Fitting a minibinder to an F5/8 type C domain-containing protein

How does a small helical protein hold on to a surface where oily and charged groups lie side by side? This site, on an F5/8 type C domain-containing protein from Actinomycetes, mixes aromatic and aliphatic side chains with acidic ones and exposed backbone. Covering the nonpolar groups is generally favorable, but polar groups cut off from water need new partners.

Target sequence: MRQSQSAVIERGFELDGAHATEPFEVAWAAEARWFIHFLTEAPGSRVAFQSQVSPDGINWIDHESSEPLESEAVGLLSIPVANFGHWLRLRATQISGDDRPLVRIYLQLKE

Starting binder, 67 residues: DADFERLLARMLAGGALAVARHYERAYDAIERNLRQSRDPEERRKYRELLRRQHRLYRRQFEDFLAQ

The binder presents its second and third helices to the site. The target's loops supply Glu22, Pro23, Phe24, Glu25, Trp28, Asp56 and Ile58, and its strands supply Gln5, Val8, Ile9 and Trp87. All structures and effects on binding here are a prediction model's presumably reasonable guesses, and none has been measured.

1. Problem: What happens when helix 3 takes the changes Y46K and Q60F? Solution: The modelled interface deteriorates sharply. In the starting binder, Tyr46 rests against target Asp56 and Ile58, while Gln60 hydrogen-bonds to the backbone of target Val8. The mutant cannot be placed reliably, so its contacts are unknown. Lysine lacks tyrosine's flat ring and a phenylalanine side chain cannot make glutamine's hydrogen bond, so either loss could matter.

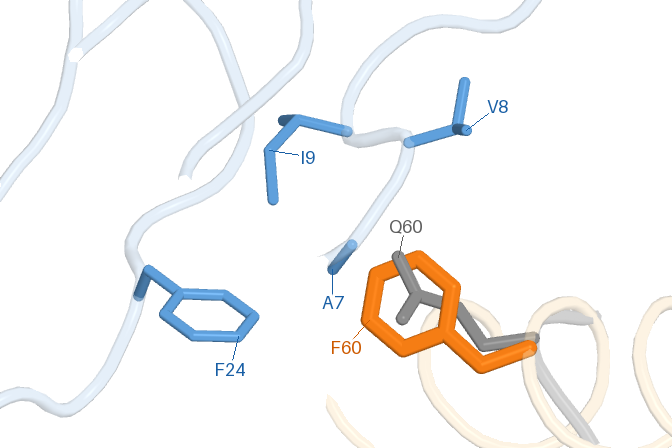
Q60F near target Val8, Ile9 and Phe24, with the old side chain in gray, the new one in orange and target residues in blue. Each close-up shows one of several predicted models, with close polar atoms joined by dashes; the discussion ignores those that don't recur across predictions.

2. Problem: How does the binder fare with R25Q and N33S, both in helix 2? Solution: Predicted binding is essentially unchanged, and the starting design stays. Binder Arg25 lies against target Trp28, which glutamine only grazes, and Ser33 gives up asparagine's faint contact with target Asp56. Meanwhile, binder Arg21 gains a hydrogen bond to target Gln3, which may offset these losses.

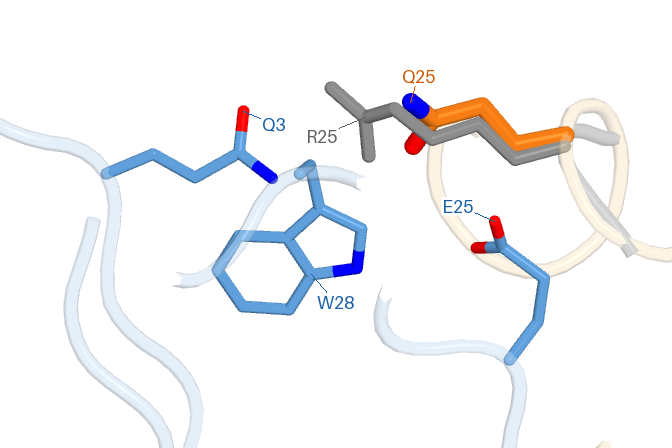
R25Q beside target Gln3, Glu25 and Trp28.

3. Problem: Q53M and D63L make two polar positions in helix 3 nonpolar. What follows? Solution: The pair is predicted to impair binding severely. Binder Gln53 normally hydrogen-bonds to the backbone of target Pro23, and binder Asp63 forms a salt bridge with target Arg11. The replacements are similar in size but can make neither interaction, a plausible reason why no dependable complex emerges.

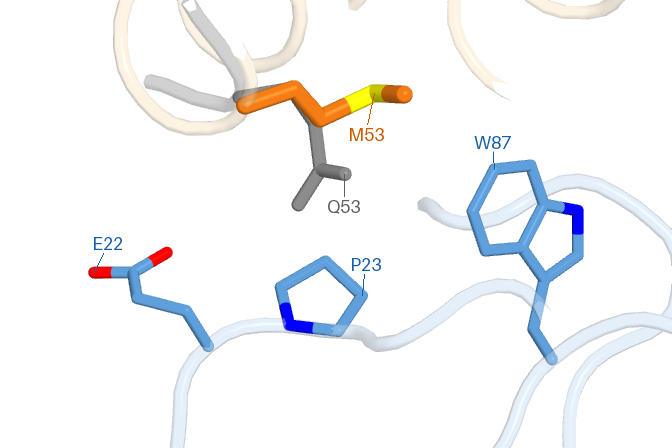
Q53M with target Glu22, Pro23 and Trp87.

4. Problem: What if R25E reverses a charge in helix 2 while Y46R adds one in helix 3? Solution: The modelled interface deteriorates badly, leaving the binder's position uncertain. Glutamate replaces the arginine lying on target Trp28 and might be repelled by target Glu25. Binder Arg46 could in principle pair with target Asp56, but may fit target Ile58 less well than a ring does.

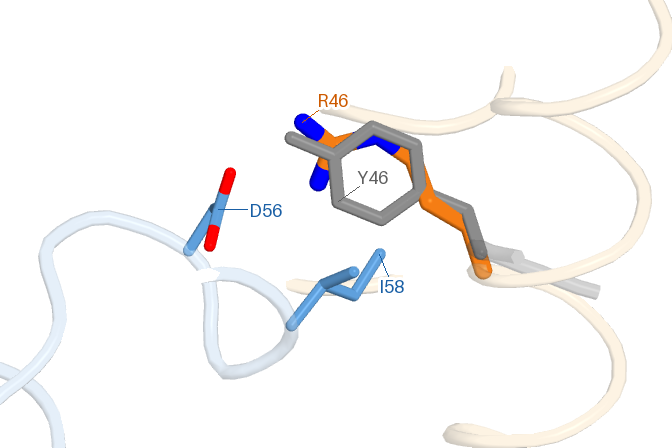
Y46R next to target Asp56 and Ile58.

5. Problem: What do I30M in helix 2 and Q53F in helix 3 do together? Solution: They are predicted to impair binding greatly. Binder Met30 keeps isoleucine's contact with target Trp87 and reaches target Pro23, and binder Ala26 and Ala29 also settle against that tryptophan. However, binder Phe53 leans on target Glu22 instead of bonding to the Pro23 backbone. Binder His22 also loses its hydrogen bond to target Gln5, and Tyr46 its contact with target Asp56. The added packing apparently cannot repay these losses.

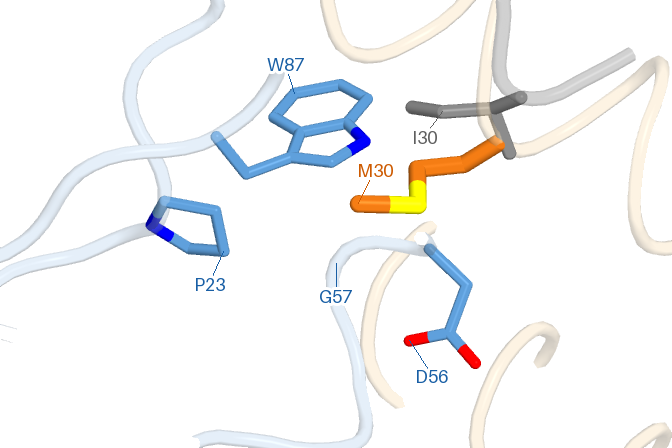
I30M among target Pro23, Asp56, Gly57 and Trp87.

6. Problem: What is the effect of H22N in helix 2 with Q60R in helix 3? Solution: The modelled interface improves, making this mutant the best design so far. Binder His22 hydrogen-bonds to target Gln5 and the Glu25 backbone, and touches target Phe24 and Trp28. The smaller Asn22 keeps just the Gln5 bond. Binder Arg60 trades glutamine's bond to the target Val8 backbone for contact with target Phe24, from which binder Tyr57 withdraws. Arginine's long chain and flat tip may suit that ring, though either change could be responsible.

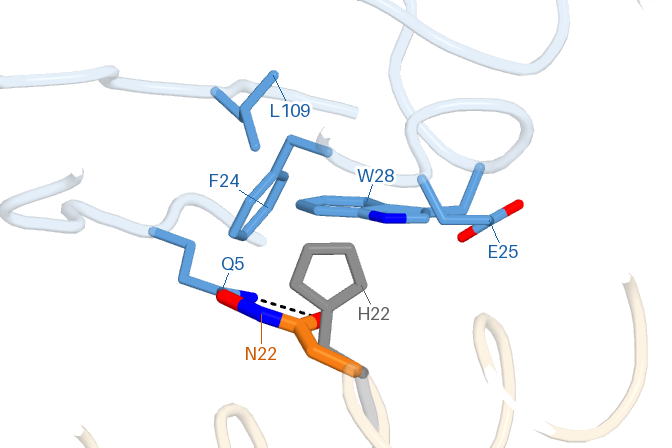
H22N with target Gln5, Phe24, Glu25 and Trp28.

7. Problem: With Asn22 and Arg60 in the binder, what comes of A18M in helix 2 and Y57E in helix 3? Solution: The pair is predicted to improve binding, and both changes are kept. Binder Met18 lies against target Gln5, which alanine hardly reaches. Binder Tyr57 by now only brushes target Phe24, so a glutamate with no lasting contact probably sacrifices little. Binder Gln53 and Leu56 also gain packing against target Trp87 and Phe24, respectively, so some benefit may be indirect.

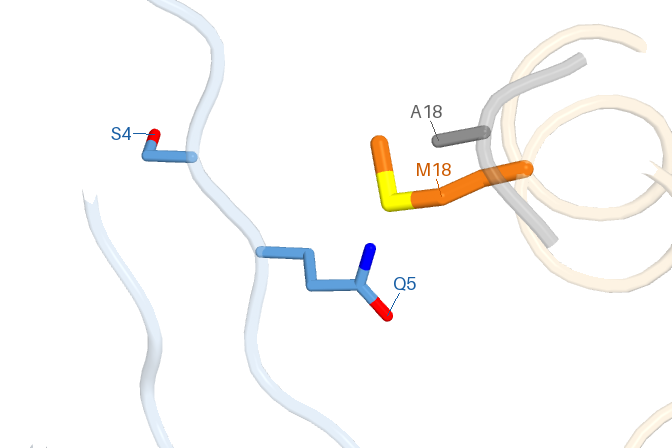
A18M beside target Ser4 and Gln5.

8. Problem: Y46T removes a ring from helix 3, and L49F adds one a turn away. What results? Solution: The modelled interface deteriorates steeply, with no trustworthy arrangement to inspect. Before the changes, binder Leu49 nestles among target Pro23, Gly57 and Ile58, sharing that isoleucine with binder Tyr46. Phenylalanine may crowd this spot, or threonine may be too short to replace the tyrosine.

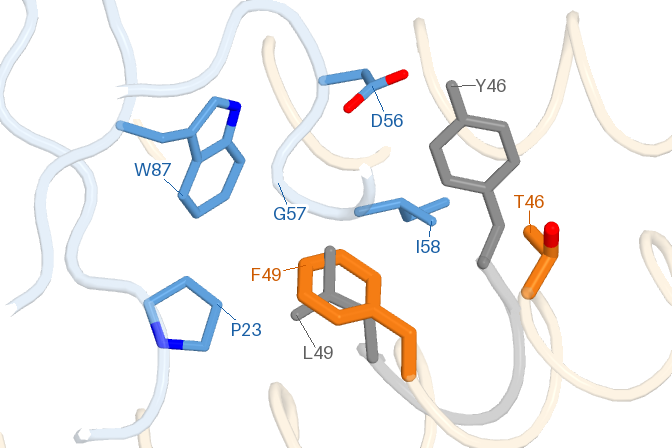
L49F and Y46T with target Pro23, Asp56, Gly57, Ile58 and Trp87.

9. Problem: How about A29G in helix 2 and K45L in helix 3? Solution: Predicted binding is strongly impaired, and the mutant finds no convincing placement. Binder Ala29 only skims target His86 and Trp87, but glycine could loosen the helix itself. Binder Lys45 lies along target Ile58, and branched leucine may not reproduce the fit of that flexible chain.

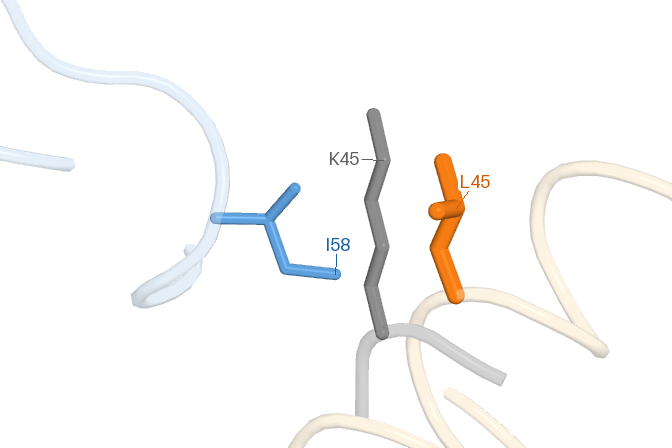
K45L next to target Ile58.

10. Problem: What happens when Y46F and L56F put two phenylalanines in helix 3? Solution: The modelled interface improves, and both join the best design so far. Binder Phe46 keeps tyrosine's contacts with target Asp56 and Ile58, so these do not need the hydroxyl. Where binder Leu56 meets only target Phe24, Phe56 also spans target Ile9 and Glu22, and this broader coverage plausibly helps. Elsewhere, binder Asp63 gains packing against target Arg11, while binder Gln53 leaves target Trp87 and binder Arg60 loses a hydrogen bond to target Gln5.

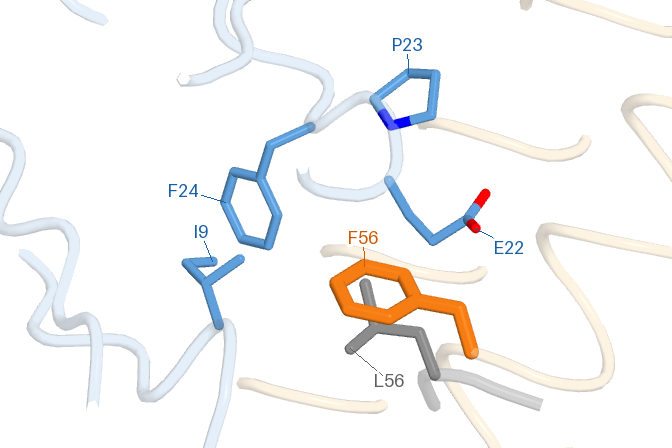
L56F among target Ile9, Glu22, Pro23 and Phe24.

11. Problem: What should we expect from N22L in helix 2 and R60Q in helix 3? Solution: They are predicted to impair binding heavily, and the new contacts cannot be read. In the best design so far, binder Asn22 bonds to target Gln5, and both it and Arg60 touch target Phe24. Leucine cannot supply that hydrogen bond, and the restored glutamine may cover the ring less well than arginine.

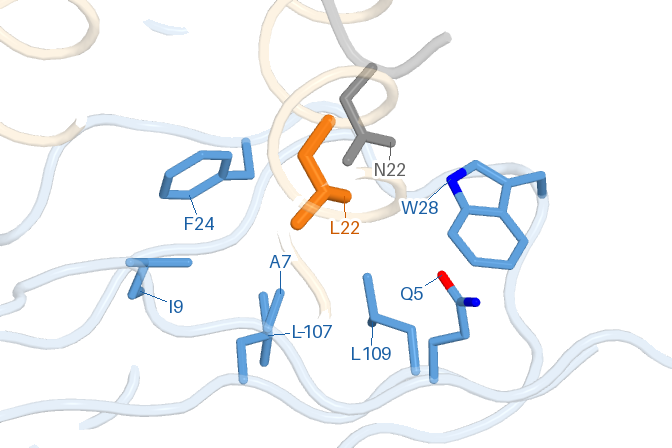
N22L with target Gln5, Ile9, Phe24 and Trp28.

12. Problem: How does the design respond to M18R and N22G, a turn apart in helix 2? Solution: Its modelled interface deteriorates drastically, and no clear binding position remains. Both original residues contact target Gln5. Glycine removes the bonding amide and may weaken the helix, while arginine puts a charge where methionine offers nonpolar packing.

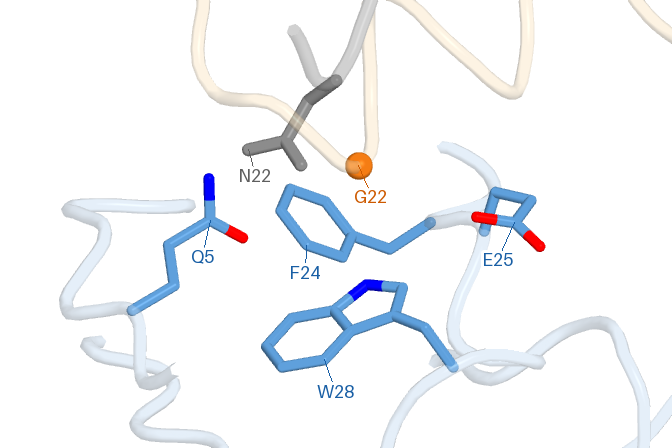
N22G near target Gln5, Phe24, Glu25 and Trp28.

13. Problem: What follows from K45I and R60H in helix 3? Solution: A large loss of binding is predicted, without a reliable structure to explain it. Binder Lys45 and Arg60 lie against target Ile58 and Phe24, respectively. Their shorter replacements may miss these partners, and shedding positive charge may be costly at an acidic site.

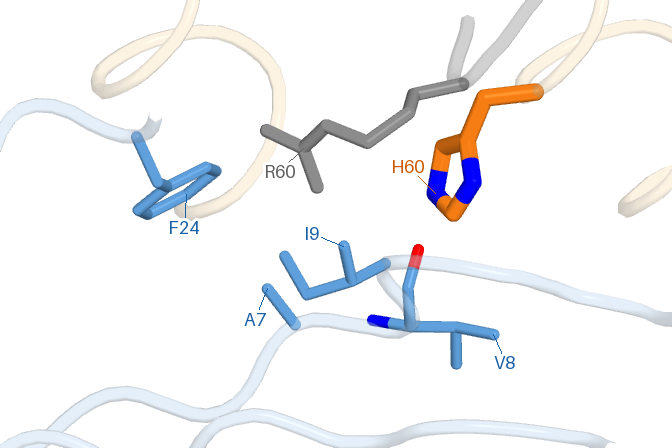
R60H beside target Ala7, Val8, Ile9 and Phe24.

14. Problem: R21L in helix 2 and E42G in helix 3 each remove a charge. What is the net effect? Solution: The modelled interface deteriorates greatly, and the binder's placement becomes doubtful. Binder Glu42 sits near target Asp56, so removing it might ease repulsion. Any such relief seems outweighed by losing binder Arg21 against target Trp28, by glycine's flexibility, or both.

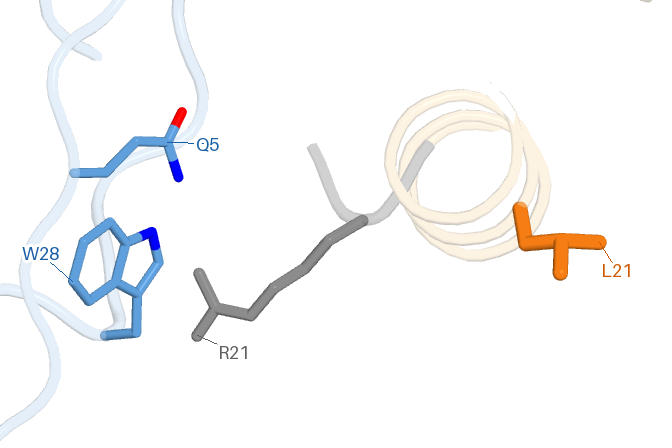
R21L near target Gln5 and Trp28, with the mutant superimposed on the earlier design's pose.

15. Problem: What if M18A and N22H return helix 2 to its starting sequence? Solution: Predicted binding is severely impaired. Binder Ala18 loses methionine's contact with target Gln5. Binder His22 touches target Phe24 and Glu25 but, unlike in the starting design, makes no hydrogen bond to Gln5. Releasing that target glutamine is a likely cause, and a regained salt bridge from binder Asp63 to target Arg11 does not compensate.

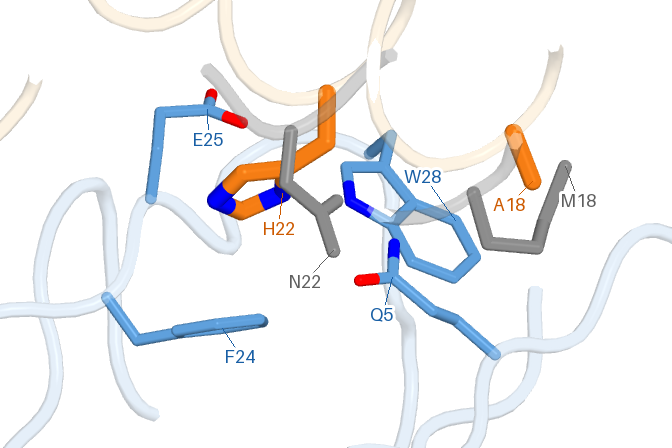
N22H and M18A with target Gln5, Phe24, Glu25 and Trp28.

16. Problem: What if F46Y and E57Y restore two tyrosines to helix 3? Solution: The modelled interface deteriorates, so neither is kept. Either ring at binder position 46 meets target Asp56 and Ile58, and either residue at 57 scarcely reaches target Phe24. The contacts do not explain the difference.

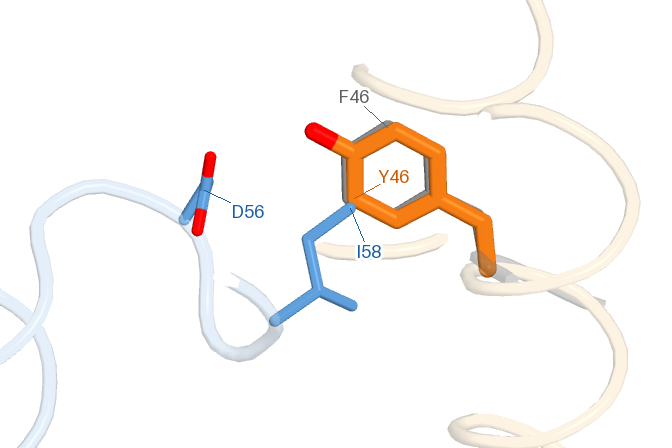
F46Y next to target Asp56 and Ile58.

The best design overall is mutant 10, carrying A18M, H22N, Y46F, L56F, Y57E and Q60R. Its interface is modelled with confidence, and it is predicted to bind far better than the start.

Final sequence: DADFERLLARMLAGGALMVARNYERAYDAIERNLRQSRDPEERRKFRELLRRQHRFERRRFEDFLAQ

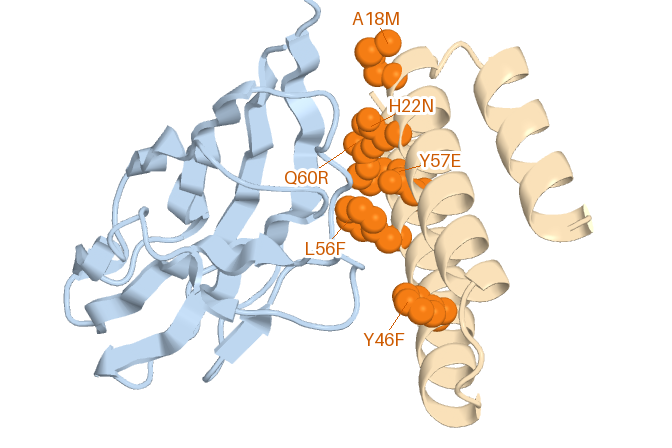
The whole final complex, with the target in pale blue, the binder in pale orange and side chains that differ from the start as orange spheres.

So what does this target want? On binder helix 2, the predictions favor methionine at 18 and asparagine's small amide at 22 to hold target Gln5. They also favor keeping arginines at 21 and 25 against target Trp28, the latter pairing with target Glu25, although glutamine is tolerated at 25 in one mutant. Nonpolar binder Ala26 and Ile30 cover target Trp87.

On helix 3, they favor lysine at 45, an aromatic ring at 46 and leucine at 49 around target Ile58, with phenylalanine at 56 and arginine at 60 over target Phe24. Binder Arg52 supplies a salt bridge to target Glu22, and binder Gln53 a hydrogen bond to the target Pro23 backbone.

The predictions disfavor nonpolar replacements for the binder's amides at 22 and 53, loss of the ring at 46, branched side chains at 45 and glycine within the helices. Because every mutant carries two changes, each of these preferences remains an inference.